Researcher: The target is a sensor histidine kinase from Streptococcus suis: MEKLLEKLFAFSQLQTDKMPFDSVQLDLAVFLQAYVREKSAELADEAILFQLDVDENLPVEIDPTQFRRILDNLVDNARKYADVSPLKLAIAGSVQEQEIIWTFTDNGKGTATDKLNLIFEEFYREDDTRQQVEGHGLGLAIVKNIIERLGGSVSVEAIPGLQFIFRLPRKDMK

The starting minibinder is: ESIRENFLRRKSKLEDDFLEIKAGYQEELQEIKENGGGEDAERQLSQLWDDYWDDFLEFRAQMRALKQEYREDLSQ

Modelled complex:
């Protein structure tokens, strides 16, 4: 219940553009390495394996608190819909010309190909996966709103499980 | 062919080759889903993801090597 109220509050602030972002210059590779290390420790007593393969020097301008919310929502989504053991999560990242491209993938059941365009919509729920899942349909909408406020984009594909593909502007250090 | 043109051609080749590999995994995923569920399907999906991830890591390693070669060619 508290998580739902927190997500509703955060989403409301994103939609009204009242939540100011405090973006800073940082290396996304370093940020992702720290996140995966910390999250792996938090998940150590679960059957979850979290892998990382990022290129060095991924310069971006992001609000670290808001960016962490993207990652937390992706992890929560994968855990809530997990139907495999161990659950495997993986992040990769690289520079592509003027963009930083990074991915988040899981080895879960995925989503039907014709439903992939719907998973970012507000209050979308996978009809076939209601059992143990307490989805409220806001987590991936929050992800999309945050990345777009940071000047980026997200798409998704099924490659066993889901693969989220994020793009951010490259922001070289001055 | 210039150093940049050679790099871009080889980069595009690596990308296209991996897209073909990825399409193959997507076809295998569909076949597993169509043949029904159960523990055999769960094991097959887990193995398929492991194989995908290994190929993806190999693609990334090849791309890093190509970028390094390009930097060296430019610095001579």

Modeller: All structures and outcomes here come from comparing computed predictions, not from measurements.

Researcher: What do Trp49Asp and Arg64Tyr do in the binder's second helix?

Modeller: The modelled interaction gets weaker. Trp49 lay against target Lys88, Ala90, Thr105 and Pro160, while Arg64 paired with target Asp53 and Asp55. The binder now sits differently, with Asp49 meeting target Arg130 and Tyr64 finding no lasting partner. Either loss could have dislodged it.

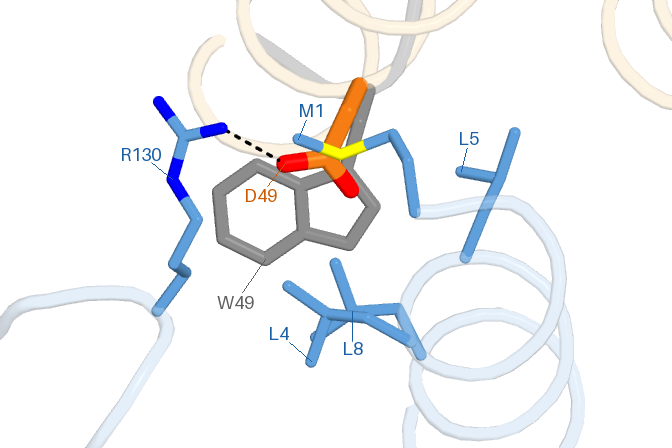
Trp49Asp near target Met1, Leu5 and Arg130, with the old binder overlaid on the new pose (old side chain gray, new orange, target residues blue). Only one of the repeated predictions is pictured each time, with dashes for its possible hydrogen bonds; some don't hold up in repeat predictions, and the text doesn't count them.

Researcher: And Glu15Asp with Tyr52Leu?

Modeller: This variant underperforms in silico. Glu15 only grazed the target, but Tyr52 touched target Ile159 and hydrogen-bonded to Gln163, a bond leucine cannot make. The pose changes, putting Leu52 against target Leu8 and Phe9, and Asp15 near the like-charged target Asp17.

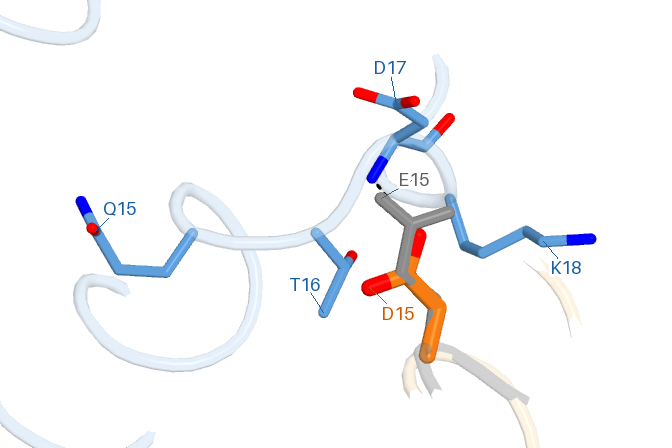
Glu15Asp near target Thr16, Asp17 and Lys18, with the old binder overlaid on the new pose.

Researcher: What about Lys33Arg in the first helix and Leu48Asn in the second?

Modeller: They are predicted to improve binding, giving a new parent. Lys33 skimmed a target loop, whereas Arg33 forms a salt bridge with target Asp83. That may outweigh Asn48 giving up leucine's contact with target Pro160.

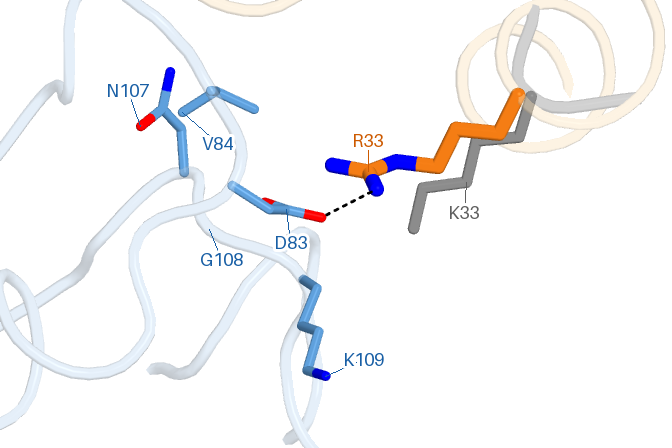
Lys33Arg near target Asp83 and Lys109, with the old binder overlaid on the new pose.

Researcher: How do Ser46Asp and Trp53Leu fare?

Modeller: The variant is far inferior by the score. Asp46 turns serine's hydrogen bond to target Lys88 into a salt bridge, but the smaller Leu53 loses most of tryptophan's contact with target Gln51, Asp53 and Ala90. Neither edit can be blamed individually.

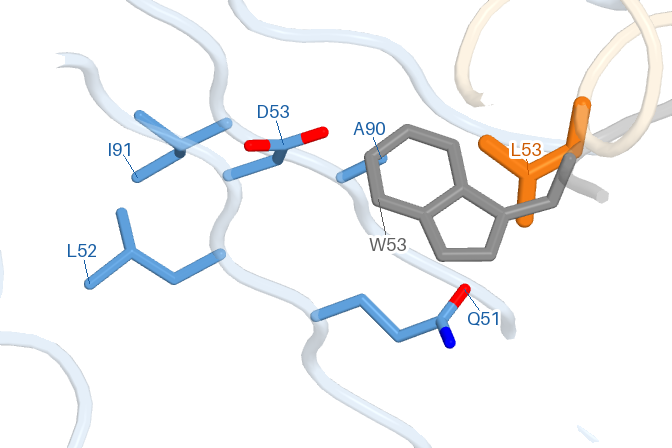
Trp53Leu beside target Gln51, Asp53 and Ala90.

Researcher: Suppose the parent gets Lys22His and Phe56Leu.

Modeller: It is expected to be a much weaker binder, and cannot be placed reliably. Lys22 formed a salt bridge with target Glu157, and Phe56 covered target Ala92. Histidine is mostly uncharged and leucine is smaller, so both contacts may suffer.

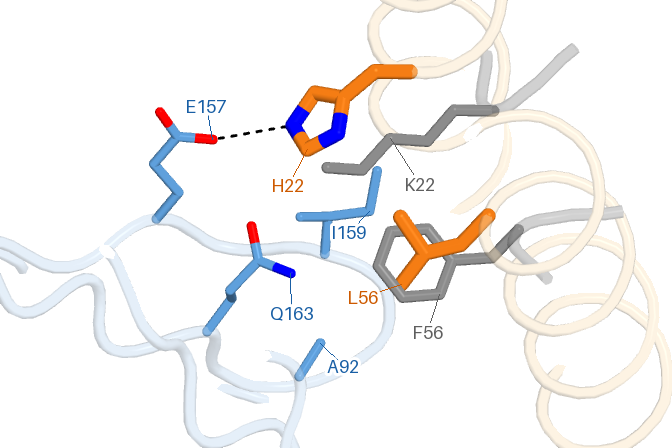
Lys22His and Phe56Leu with target Ala92, Glu157 and Ile159.

Researcher: What happens with Arg4Asn and Ser46Tyr?

Modeller: Predicted binding is essentially unchanged, so the parent stays. Asn4 drops a salt bridge to target Glu97. Tyr46 trades the bond to target Lys88 for contact with Val84 and a hydrogen bond to Ser85's backbone, which may compensate.

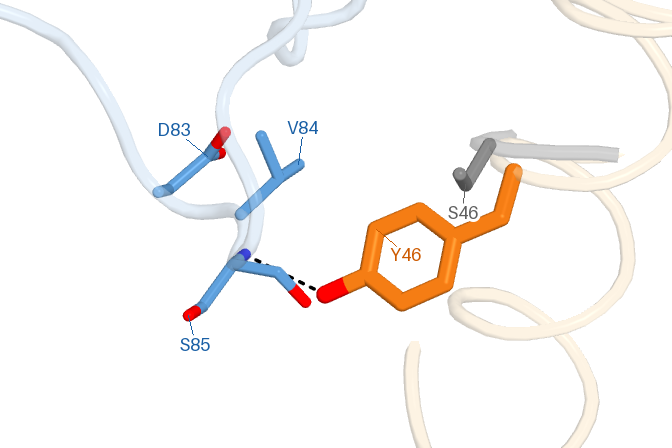
Ser46Tyr near target Val84 and Ser85, with the old binder overlaid on the new pose.

Researcher: And Arg33Ala with Arg64Ser?

Modeller: The modelled interaction gets much weaker, with no trustworthy placement. The parent's Arg33 paired with target Asp83, and Arg64 with target Asp53 and Asp55. Short, neutral replacements cannot supply those charges, which probably help hold the binder in place.

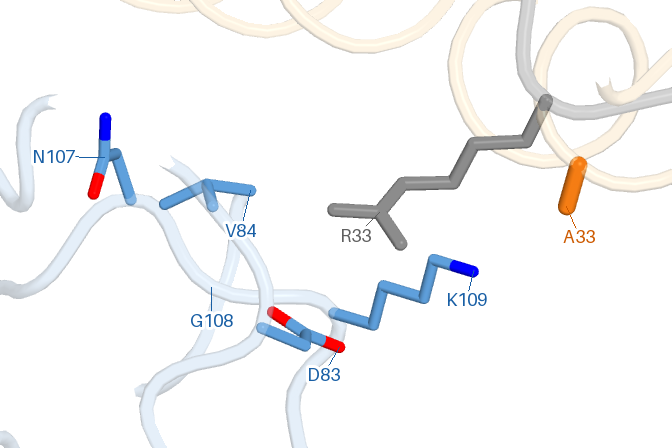
Arg33Ala with target Asp83, Val84 and Lys109.

Researcher: What about Lys11Ala and Ser46Ala?

Modeller: They are predicted to impair binding severely. Lys11 only brushed target Gln96, while Ser46 hydrogen-bonded to target Lys88, and neither alanine keeps a contact. Binder Trp49 also loses its bond to target Gln51. The missing hydroxyl may matter, though these small changes hardly explain such a drop.

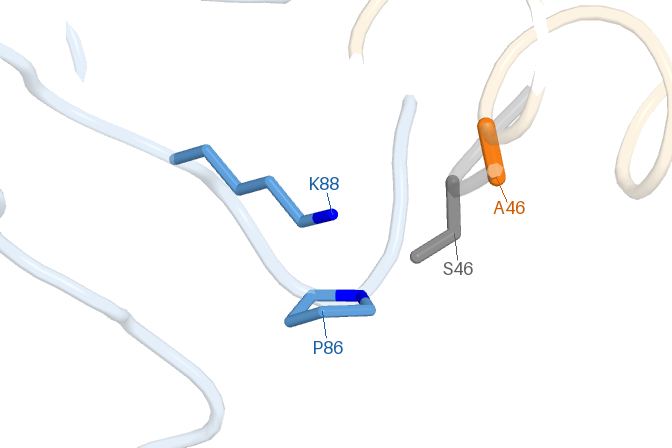
Ser46Ala near target Pro86 and Lys88.

Researcher: How does Lys22Phe with Ser46Glu compare?

Modeller: It underperforms badly in silico, and its position is uncertain. Phenylalanine cannot replace Lys22's salt bridge to target Glu157, and Glu46 puts a longer, charged group where serine met target Lys88. Both variants lacking Lys22 fare poorly, but each carries another edit.

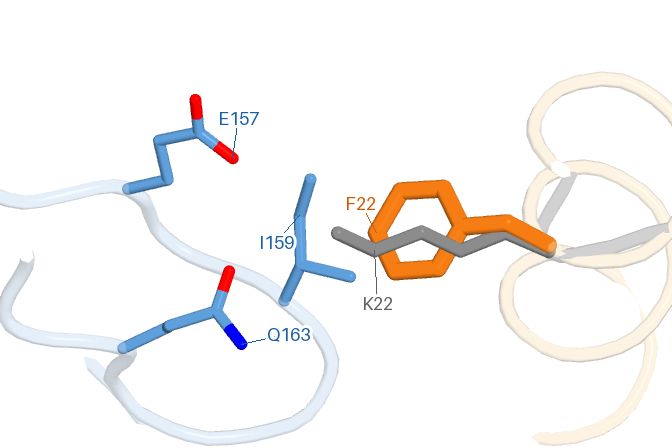
Lys22Phe near target Glu157 and Ile159, with the variant overlaid on the parent's pose.

Researcher: What if Trp53Leu comes with Leu29Gly?

Modeller: That is superior by the score and becomes the parent. Gly29 mostly releases target Pro160, and Leu53 again only skims target Gln51 and Ala90. However, binder Leu45 now meets Pro160, Gln26 bonds to target Glu157, and Trp49 bonds to target Asp106's backbone. Trimming bulk may let the helices settle differently. Trp53 thus appears dispensable here, casting suspicion on the earlier Ser46Asp.

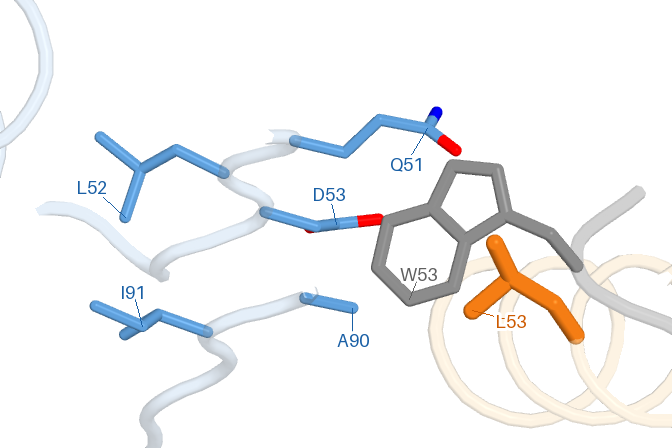
Trp53Leu next to target Gln51, Asp53 and Ala90.

Researcher: And Leu8Glu with Arg33Lys?

Modeller: The modelled interaction stays about level, and the parent is kept. In this parent Arg33 hydrogen-bonds to target Lys109's backbone. Lysine preserves that bond and also touches target Pro160. Glu8 approaches the like-charged target Glu97, where leucine had no regular contact, without an evident net cost.

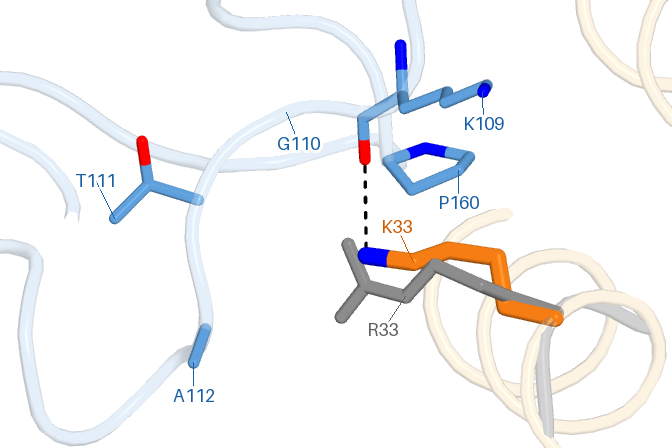
Arg33Lys beside target Lys109 and Pro160.

Researcher: What do Glu15Phe and Asp50Ala do?

Modeller: The variant is expected to be a far weaker binder. Position 15 loses only a glancing contact with target Gln96, but Ala50 removes the salt bridge to target Lys88. That lost charge pairing is the likelier cause.

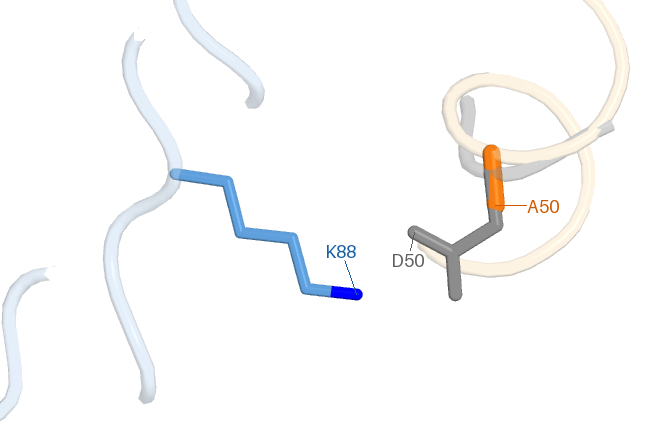
Asp50Ala near target Lys88.

Researcher: How about Asn48Leu and Gln62Lys?

Modeller: This variant outperforms the parent in silico and replaces it. Asn48 scarcely reached target Ile159 and Pro160, while the restored leucine rests on Pro160, a good nonpolar match. Binder Leu45 also gains contact with target Lys109. Neither residue at 62 engages the target, so leucine is the more plausible contributor.

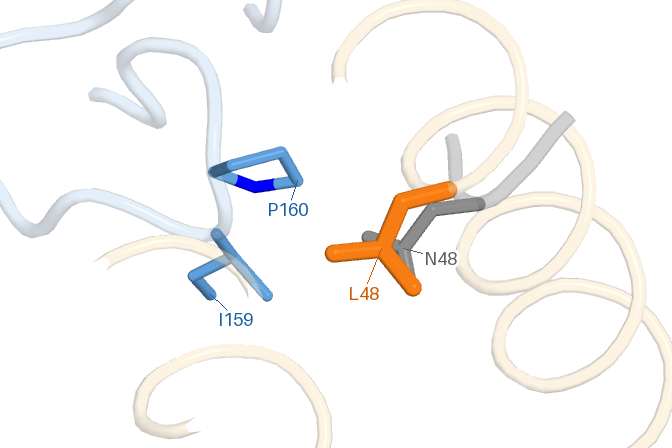
Asn48Leu beside target Ile159 and Pro160.

Researcher: And Gln26Arg with Glu42Val?

Modeller: By the score it is about equal, so neither edit is kept. Arg26 swaps contact with target Ile159 for a salt bridge to Glu157. Val42 still touches target Val84 and removes a like charge near Asp83, but loses the hydrogen bond to Val84's backbone. Gains and losses may cancel.

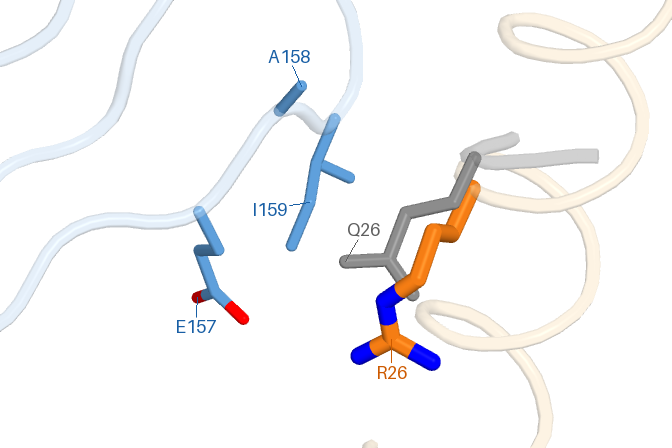
Gln26Arg near target Glu157 and Ile159.

Researcher: What comes of Leu45Pro and Leu48Lys?

Modeller: Binding is predicted to be greatly impaired. Leu45 nestled against target Lys109 and Pro160, while proline makes only slight contact and may distort the second helix. Lys48 still touches Pro160, though it brings a charge to a nonpolar contact.

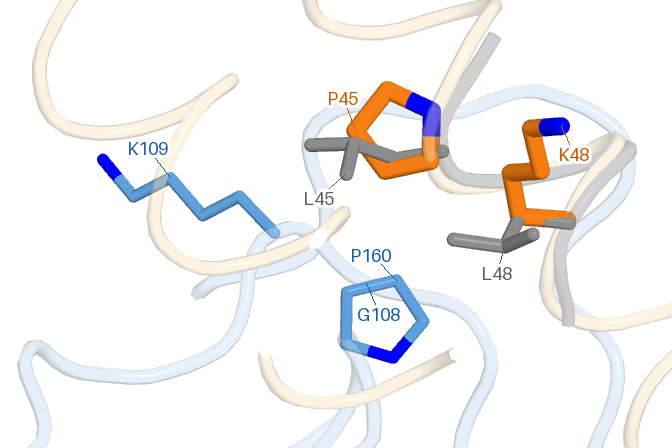
Leu45Pro and Leu48Lys with target Lys109 and Pro160.

Researcher: And Leu57Ala with Arg60Gln?

Modeller: The modelled interaction weakens sharply. Ala57 loses leucine's contact with target Asp53. Arg60 formed salt bridges with target Asp53 and Asp55 and bonded to the backbones of Asp53 and Gly93. The shorter, neutral glutamine hardly reaches that surface, which probably explains much of the loss.

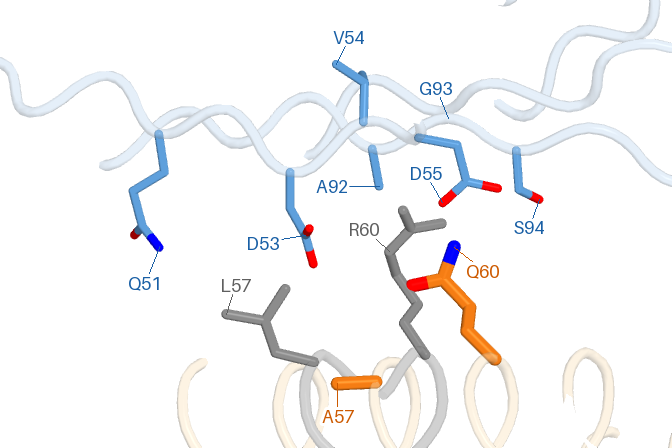
Leu57Ala and Arg60Gln with target Asp53, Asp55 and Gly93.

Researcher: Which design is best overall?

Modeller: The one carrying Leu29Gly, Lys33Arg, Trp53Leu and Gln62Lys, with Leu48 restored. It has a confidently predicted interface and is expected to be a much stronger binder than the start: ESIRENFLRRKSKLEDDFLEIKAGYQEEGQEIRENGGGEDAERQLSQLWDDYLDDFLEFRAKMRALKQEYREDLSQ

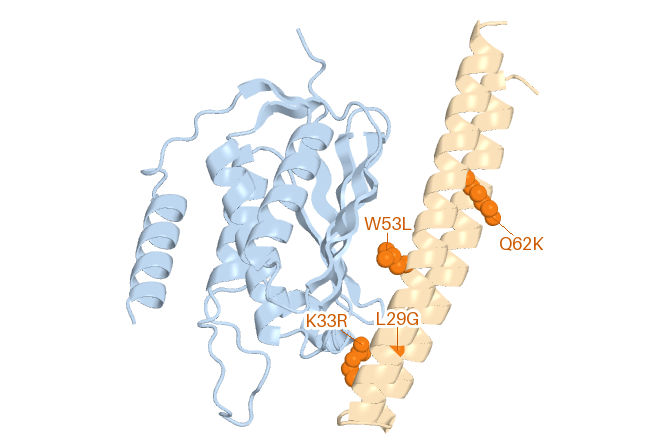
The final complex, with the target pale blue, the binder pale orange and side chains that differ from the start as orange spheres.

Researcher: What does this target want from a binder?

Modeller: The predictions favor a nonpolar and aromatic core, mostly on the second helix. Binder Trp49, Tyr52 and Phe56 cover target Ala90, Ile159 and Ala92 respectively, with Leu45 and Leu48 against target Pro160 and Leu57 against target Asp53. Around that core they favor complementary charges: binder Arg60 and Arg64 for target Asp53 and Asp55, Lys22 for target Glu157, and Asp50 for target Lys88. Binder position 33 takes arginine or lysine, and position 46 seems to prefer a hydroxyl, from serine or tyrosine. Extra bulk at 29 and 53 appears unnecessary.

They disfavor removing those charges, shrinking the aromatics at 49, 52 and 56, an acid or alanine at 46, and proline at 45. Because the edits came in pairs, each single-position preference remains an inference.